# Shaping a nanobody against a PRD domain

Our starting design was a 121-residue nanobody, modelled with its three CDR loops against a largely helical face of a PRD domain-containing protein from Bacillales. Every structure and binding effect here was computed, and however plausible, none was measured.

Target sequence: MDLNQLKERMDILLASSVVSTKAADITMLAFMHLHSHLKKEAIDGAEMLFTHLPTALTRIEKGEQVEAPHPALLDEVRQSPEASIAMKEIGYVQQQWKDQLPQEEIDFLLIHYTNVLQVNKGGN

Starting nanobody: EVQLVESGGGLVQAGGSLRLSCAASGRDFIFYIMGWFRQAPGKERTFVARISNLGSSTYYADSVKGRFTISRDNAKNTVYLQMNSLKPEDTAIYYCAAKDRRRGGDYFEYWGQGTQVTVSS

Modelled complex:
Amino acid sequence: MDLNQLKERMDILLASSVVSTKAADITMLAFMHLHSHLKKEAIDGAEMLFTHLPTALTRIEKGEQVEAPHPALLDEVRQSPEASIAMKEIGYVQQQWKDQLPQEEIDFLLIHYTNVLQVNKGGN
Amino acid sequence: EVQLVESGGGLVQAGGSLRLSCAASGRDFIFYIMGWFRQAPGKERTFVARISNLGSSTYYADSVKGRFTISRDNAKNTVYLQMNSLKPEDTAIYYCAAKDRRRGGDYFEYWGQGTQVTVSS
């Protein structure tokens, strides 16, 4: 996924009212932040993360809640080498959101970010 | 939903090695624990090995411990079974299986078509 593909996806989600303008804008900023860390023009395996993120932010705006991820999956993700970088990326999203994200949403983002970071490991 | 396709089966002499592969199609591979099962002619399908979502934890049936190694590559949506020191008793159809960690229960829900492994003396 490159920036043009992300813009197209956000336009589709906005036009169908699946995501809010605020959620789409923060998602664009989150992509650019991750892109600058990875130093890659295209981020491999990122389509699910950047569909999940704006949907999650829109859910939060509506006051909707989700159940936590399976504990065994979350524990494994938290112990992975990529978890600290994934938390920094989530910290950036929370900064742009300007409020604390619900813990369950942070936990799902940690899984998605960790996966993307692992898939893109080794890019120069 | 995930679709699973096994490959790498065949005929091998006792003491030989084979590597099975299972390609997973679909999205969200990180959410699946993966496993291998086998079914000998006229027998029930039995557990062989399983691997956690990131590959940090593995578990083996006693009959294959030390001979078989399960691994996964989440960048390629693929799980592997390296089978060494093969015995005639290892002759079976080998099935790849997946369990979605987002759903309750402990049963593998998704199955491949199987690949035949035949070990001769």

Numbering runs sequentially along each chain, without an antibody scheme. In CDR1, Arg27 and Asp28 lay against target Met48, Ile30 met Ile111 and Asn115, and Phe31 sat among Leu73, Phe108, Ile111 and His112. CDR2 wrapped around target Glu76, hydrogen-bonding through the Ser52 and Ser56 side chains and the backbone of residues 53 to 56. From CDR3, Arg101 rested on target His70.

## Around target Glu76 and Met48

We began with S52A/L54R/S56T/R101W, which was predicted to weaken binding greatly and gave no reliable pose. It removed a hydroxyl that bonded to target Glu76 and altered other residues around that carboxylate, but no single substitution could be blamed.

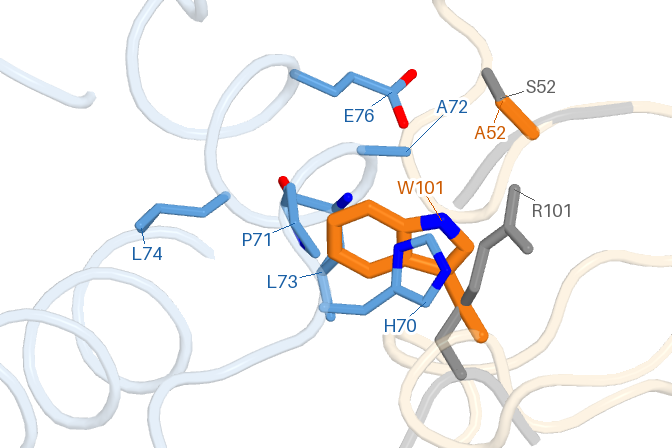
R101W and S52A overlaid on the earlier pose near target His70 and Glu76, with old side chains gray, new ones orange and target residues blue. These views use one predicted model apiece and draw its polar contacts as dashes; the text goes by what most predictions agree on, which may be fewer bonds.

S57R was predicted to strengthen binding. The serine had only grazed target Glu76, whereas arginine formed a salt bridge with Asp75. A long, positive side chain plausibly suited this acidic patch, and the variant became the current lead.

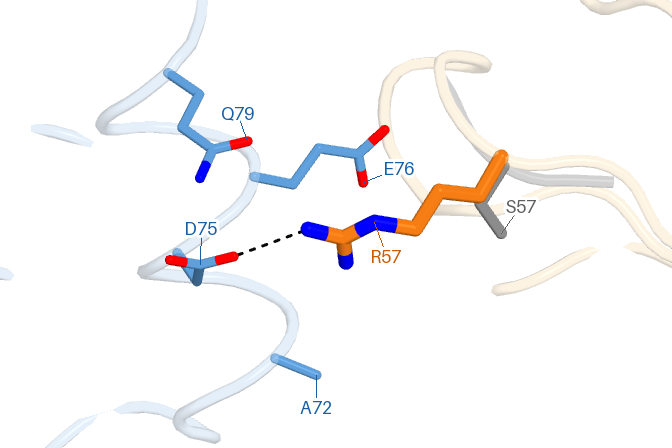
S57R beside target Asp75, Glu76 and Gln79.

With D28F/I30L/G55E, predicted binding weakened sharply, and no placement was trustworthy. Binder Gly55 had offered its backbone to target Glu76, so a glutamate there may have brought repulsion, though the changes facing target Met48 and Ile111 could also have mattered.

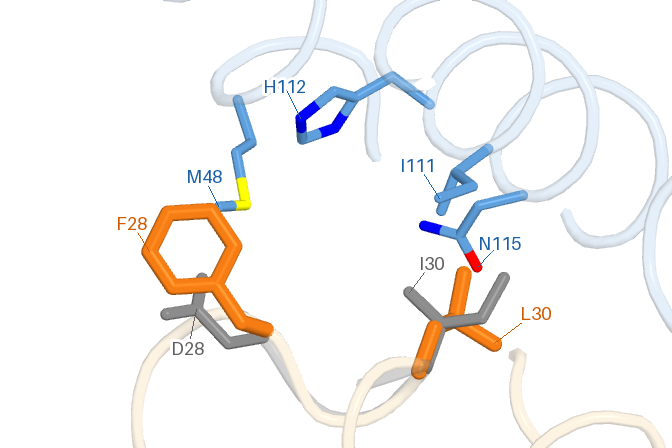
I30L and D28F overlaid on the earlier pose near target Met48, Ile111 and Asn115.

## The loop around target His70

I30V/R101Y/G104R/Y107T strengthened predicted binding and became the current lead. Tyr101 kept the arginine's packing on target His70 and Leu73 and added a backbone-to-backbone hydrogen bond with His70. Arg104 reached target Pro71, where glycine had made no lasting contact. The smaller Val30 kept Asn115 but lost Ile111, and position 107 stayed out of contact. Elsewhere, binder Arg57 settled against Glu76 and Arg102 against Phe108, while Asp28 loosened from Met48. This variant alone could not apportion the credit.

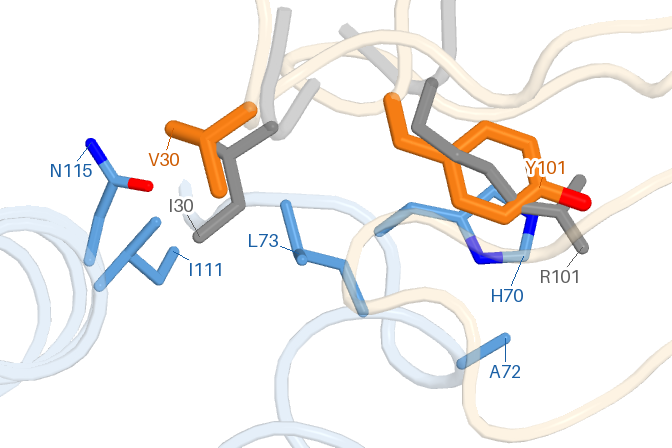
R101Y and I30V with target His70, Leu73, Ile111 and Asn115.

G55D/Y101D/G105D/D106E was predicted to weaken binding severely, leaving the pose uncertain. It added negative charge facing an acidic helix and gave up the tyrosine ring that lay on target His70 and Leu73; either could have been costly.

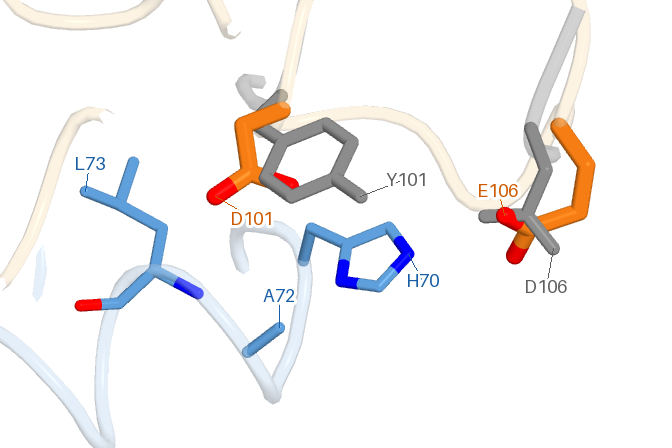
Y101D and D106E overlaid on the earlier pose near target His70 and Leu73.

For G55N/Y101L/R103T, the prediction was also much weaker binding, without a dependable pose. Binder Arg103 had only brushed target His70. Every variant replacing Gly55 had now fared badly, hinting that the turn around target Glu76 needed glycine's flexibility, although that position was never changed alone.

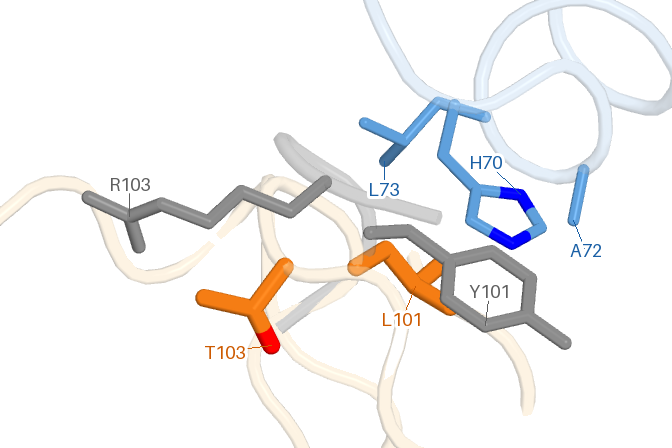
Y101L and R103T near target His70, Ala72 and Leu73.

## Across the three binder loops

R27G/D28A/L54V/Y101R greatly weakened predicted binding, and the nanobody could not be placed with confidence. It removed the side chain lying on target Met48, shortened the leucine against Val77 and Gln118, and undid Tyr101. Lost packing at several sites was a reasonable suspicion.

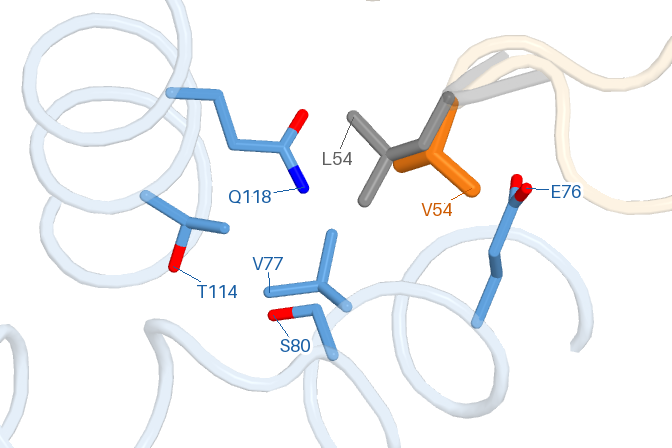
L54V overlaid on the earlier pose near target Glu76, Val77 and Gln118.

A large weakening was predicted for S52E/R102D/D106I. Binder Glu52 replaced a hydrogen bond to target Glu76 with a like charge close by. Asp102 lost the arginine's contact with Phe108, Ile106 found no stable partner, and Arg57 left both Asp75 and Glu76. Repulsion within the CDR2 site probably contributed.

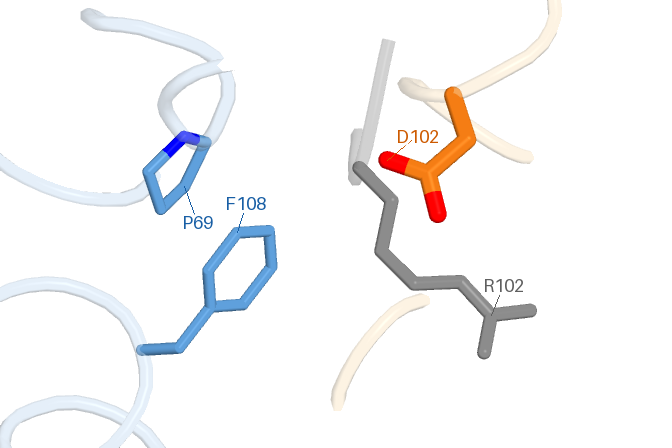
R102D near target Pro69 and Phe108.

D28E/N53L/Y101G, too, was predicted to weaken binding substantially. Glu28 remained marginal, and Leu53 preserved the asparagine's contacts with target Leu73 and Glu76. Gly101, however, lost the packing and backbone bond at His70, and binder Arg104 came off Pro71. That made the missing side chain at 101 the likeliest cause.

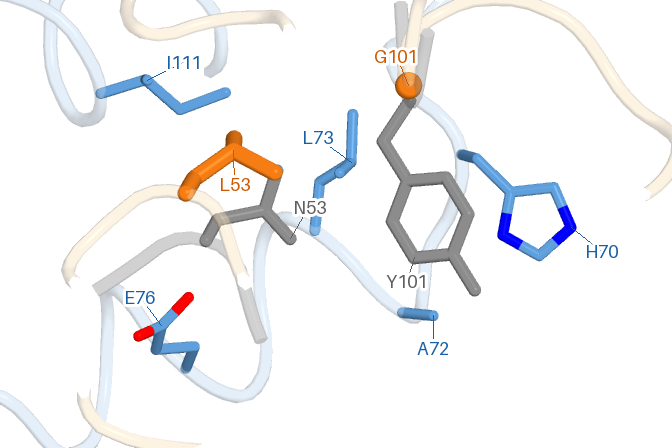
Y101G and N53L with target His70, Leu73 and Glu76.

R102Y alone weakened predicted binding by a wide margin. The tyrosine hardly reached target Phe108, which the arginine had lain against, and neighbouring Tyr101 lost its backbone bond to His70. The stiffer side chain may have shifted CDR3. An aromatic target residue did not automatically call for an aromatic partner.

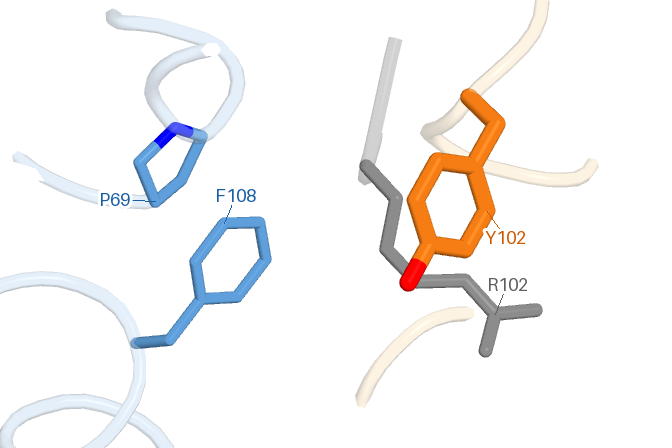
R102Y near target Pro69 and Phe108.

## Side chains along the acidic helix

R57E was predicted to weaken binding drastically, and no credible pose remained. It put a negative charge where arginine had paired with target Asp75 and leaned on Glu76. Together with S57R, this suggested that charge mattered here, beyond simple length.

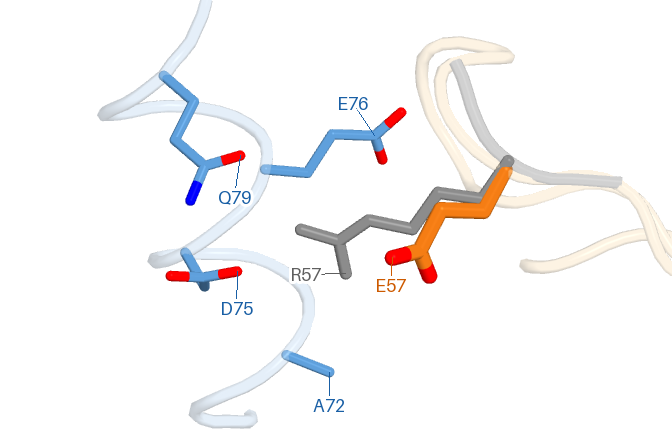
R57E overlaid on the earlier pose near target Asp75 and Glu76.

Under R104G, predicted binding weakened. The packing on target Pro71 vanished with the side chain. Because this reversed just one of the earlier grouped substitutions, it showed that Arg104 contributed, probably by laying its aliphatic stem against the proline ring.

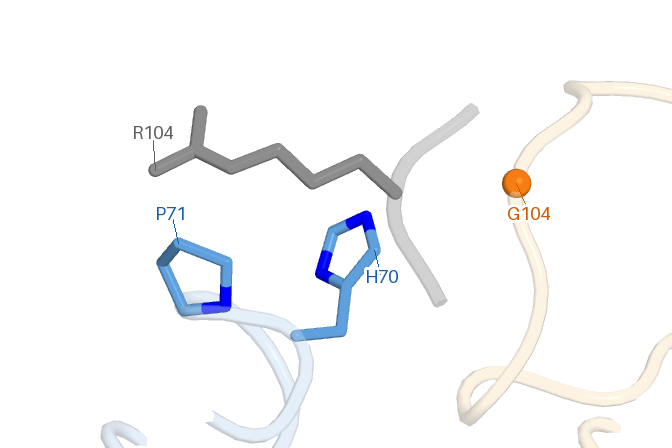
R104G near target His70 and Pro71.

S52Q also weakened predicted binding. Glutamine can donate hydrogen bonds, yet it only skimmed target Ala72 and Glu76, losing the serine's bond, and binder Arg57 lost its hold on Asp75 and Glu76. The site seemed to need a donor as short as serine.

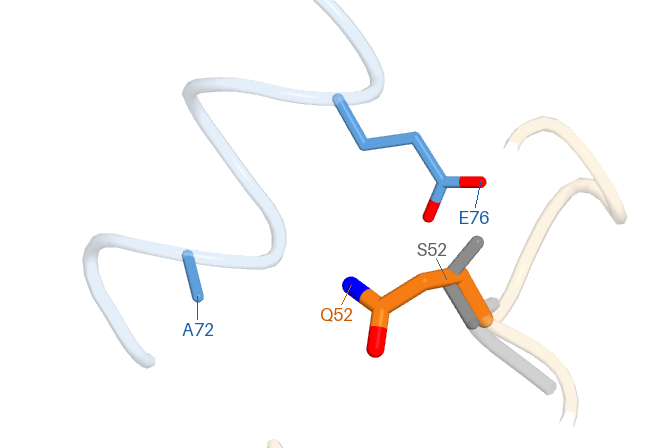
S52Q beside target Ala72 and Glu76.

Far weaker binding was predicted for L54W/R57M/R104Y/G105N, whose pose was unresolved. Methionine could not keep the salt bridge to target Asp75, tryptophan may have crowded the space by Val77, and the arginine on Pro71 was gone. Their effects could not be separated.

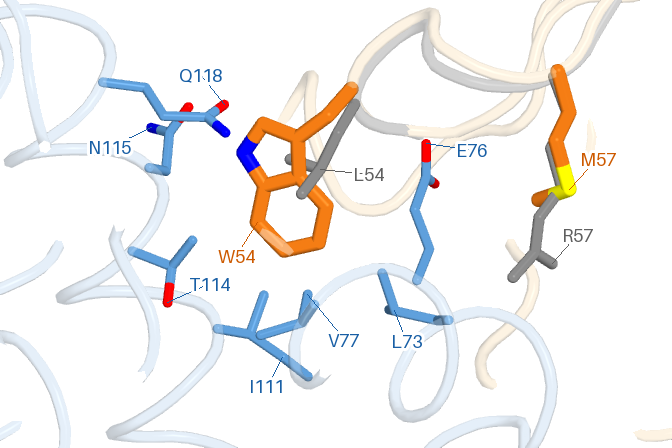
L54W and R57M overlaid on the earlier pose near target Glu76, Val77 and Gln118.

## CDR1 and the rim near target His70

Y32L/I33L/G105S was predicted to strengthen binding and became the current lead. Positions 32 and 33 had no lasting target contact before or after, and Ser105, like the glycine, only grazed target His70. Direct contacts therefore did not explain the gain; the loops may have settled differently.

Binder Val30 gained target Ile111, and Leu54 and framework Asn74 reached Asn115, though these contacts had also appeared in losing variants. Binder Arg102 loosened from Phe108, Asp106 now hydrogen-bonded to His70, and Arg57 bonded to Gln79 in place of Asp75.

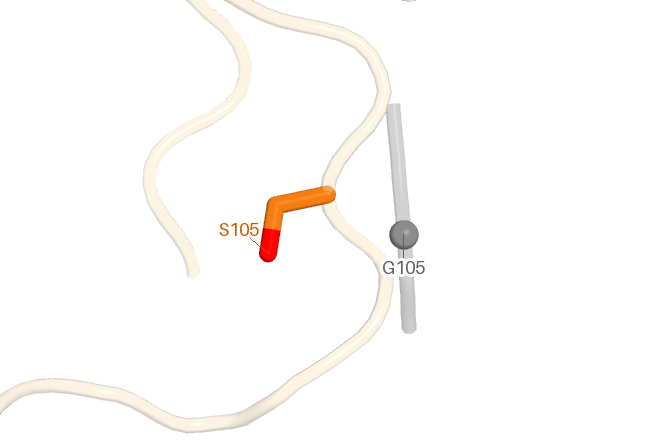
G105S, with no target residue near enough to be drawn.

R57S/Y101L/R104N/S105T weakened predicted binding. Ser57 gave up the bond to target Gln79 and the packing on Glu76, Asn104 left Pro71, and Thr105 made no stable contact. Leu101 retained the tyrosine's contacts, so the loss of the arginines, each supported by a single substitution earlier, was the more likely explanation.

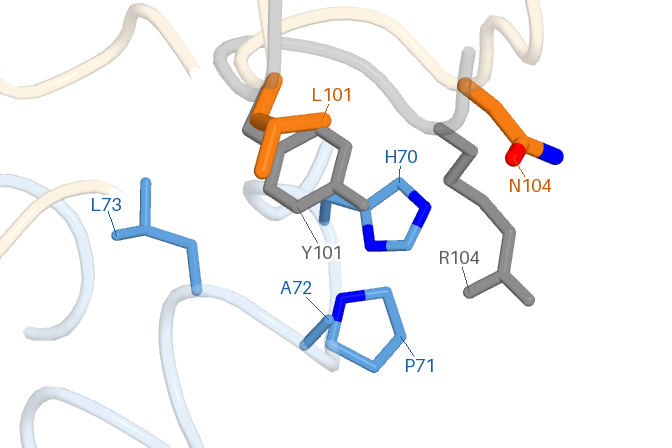
Y101L and R104N with target His70, Pro71 and Leu73.

For S52K/Y101N/R102G/D106Y, binding was predicted to weaken. Despite its complementary charge, Lys52 merely lay against target Glu76 without the serine's hydrogen bond. Tyr106 kept packing on His70 but lost the aspartate's bond, and binder Arg57 left Glu76 and Gln79. Asn101 preserved the tyrosine's contacts, while position 102 stayed marginal. The lost polar contacts offered a plausible reason.

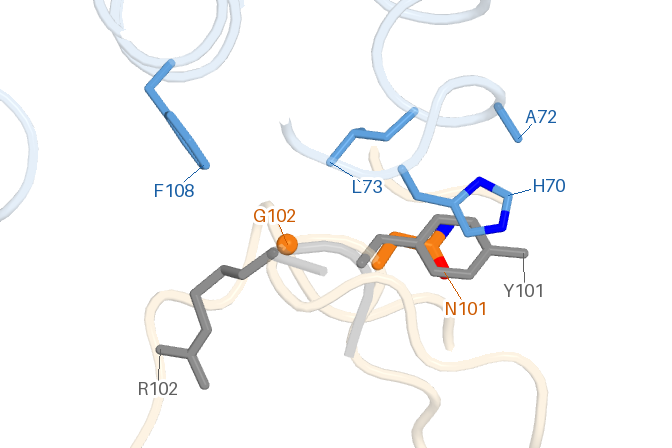
Y101N and R102G with target His70, Leu73 and Phe108.

## What this target wants from a binder

The best design came from the Y32L/I33L/G105S variant and also carried S57R and I30V/R101Y/G104R/Y107T. Its modelled interface was confident, and its predicted binding was far stronger than the starting design's.

Best nanobody: EVQLVESGGGLVQAGGSLRLSCAASGRDFVFLLMGWFRQAPGKERTFVARISNLGSRTYYADSVKGRFTISRDNAKNTVYLQMNSLKPEDTAIYYCAAKDYRRRSDTFEYWGQGTQVTVSS

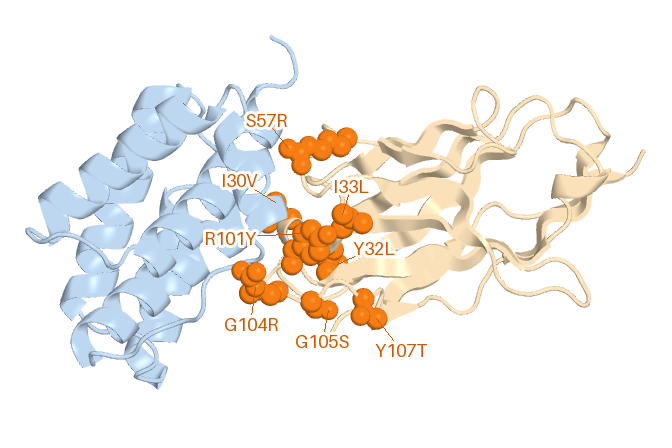
The final complex, with the target pale blue, the binder pale orange and side chains that differ from the start as orange spheres.

The predictions favored a CDR2 closely fitted around target Glu76: a short hydroxyl at binder position 52, the backbone bonds of 53 to 56, and arginine at 57 facing Asp75 and Gln79. Leu54, Gly55 and Ser56 were best left in place, although they were only changed in combinations.

In CDR3, they favored a side chain at 101 that covered target His70 and Leu73. Tyrosine served in the best design, while leucine and asparagine could make the same contacts. Arginine was preferred to tyrosine at 102 and to glycine at 104, by target Pro71, and Asp106 supplied a hydrogen bond to His70. In CDR1, Val30 and the untested Phe31 covered the largely hydrophobic patch around target Ile111, with Arg27 on Met48.

The predictions argued against acidic side chains facing target Asp75 and Glu76, longer residues at binder position 52, and stripping away the side chains that lay on His70 and Pro71.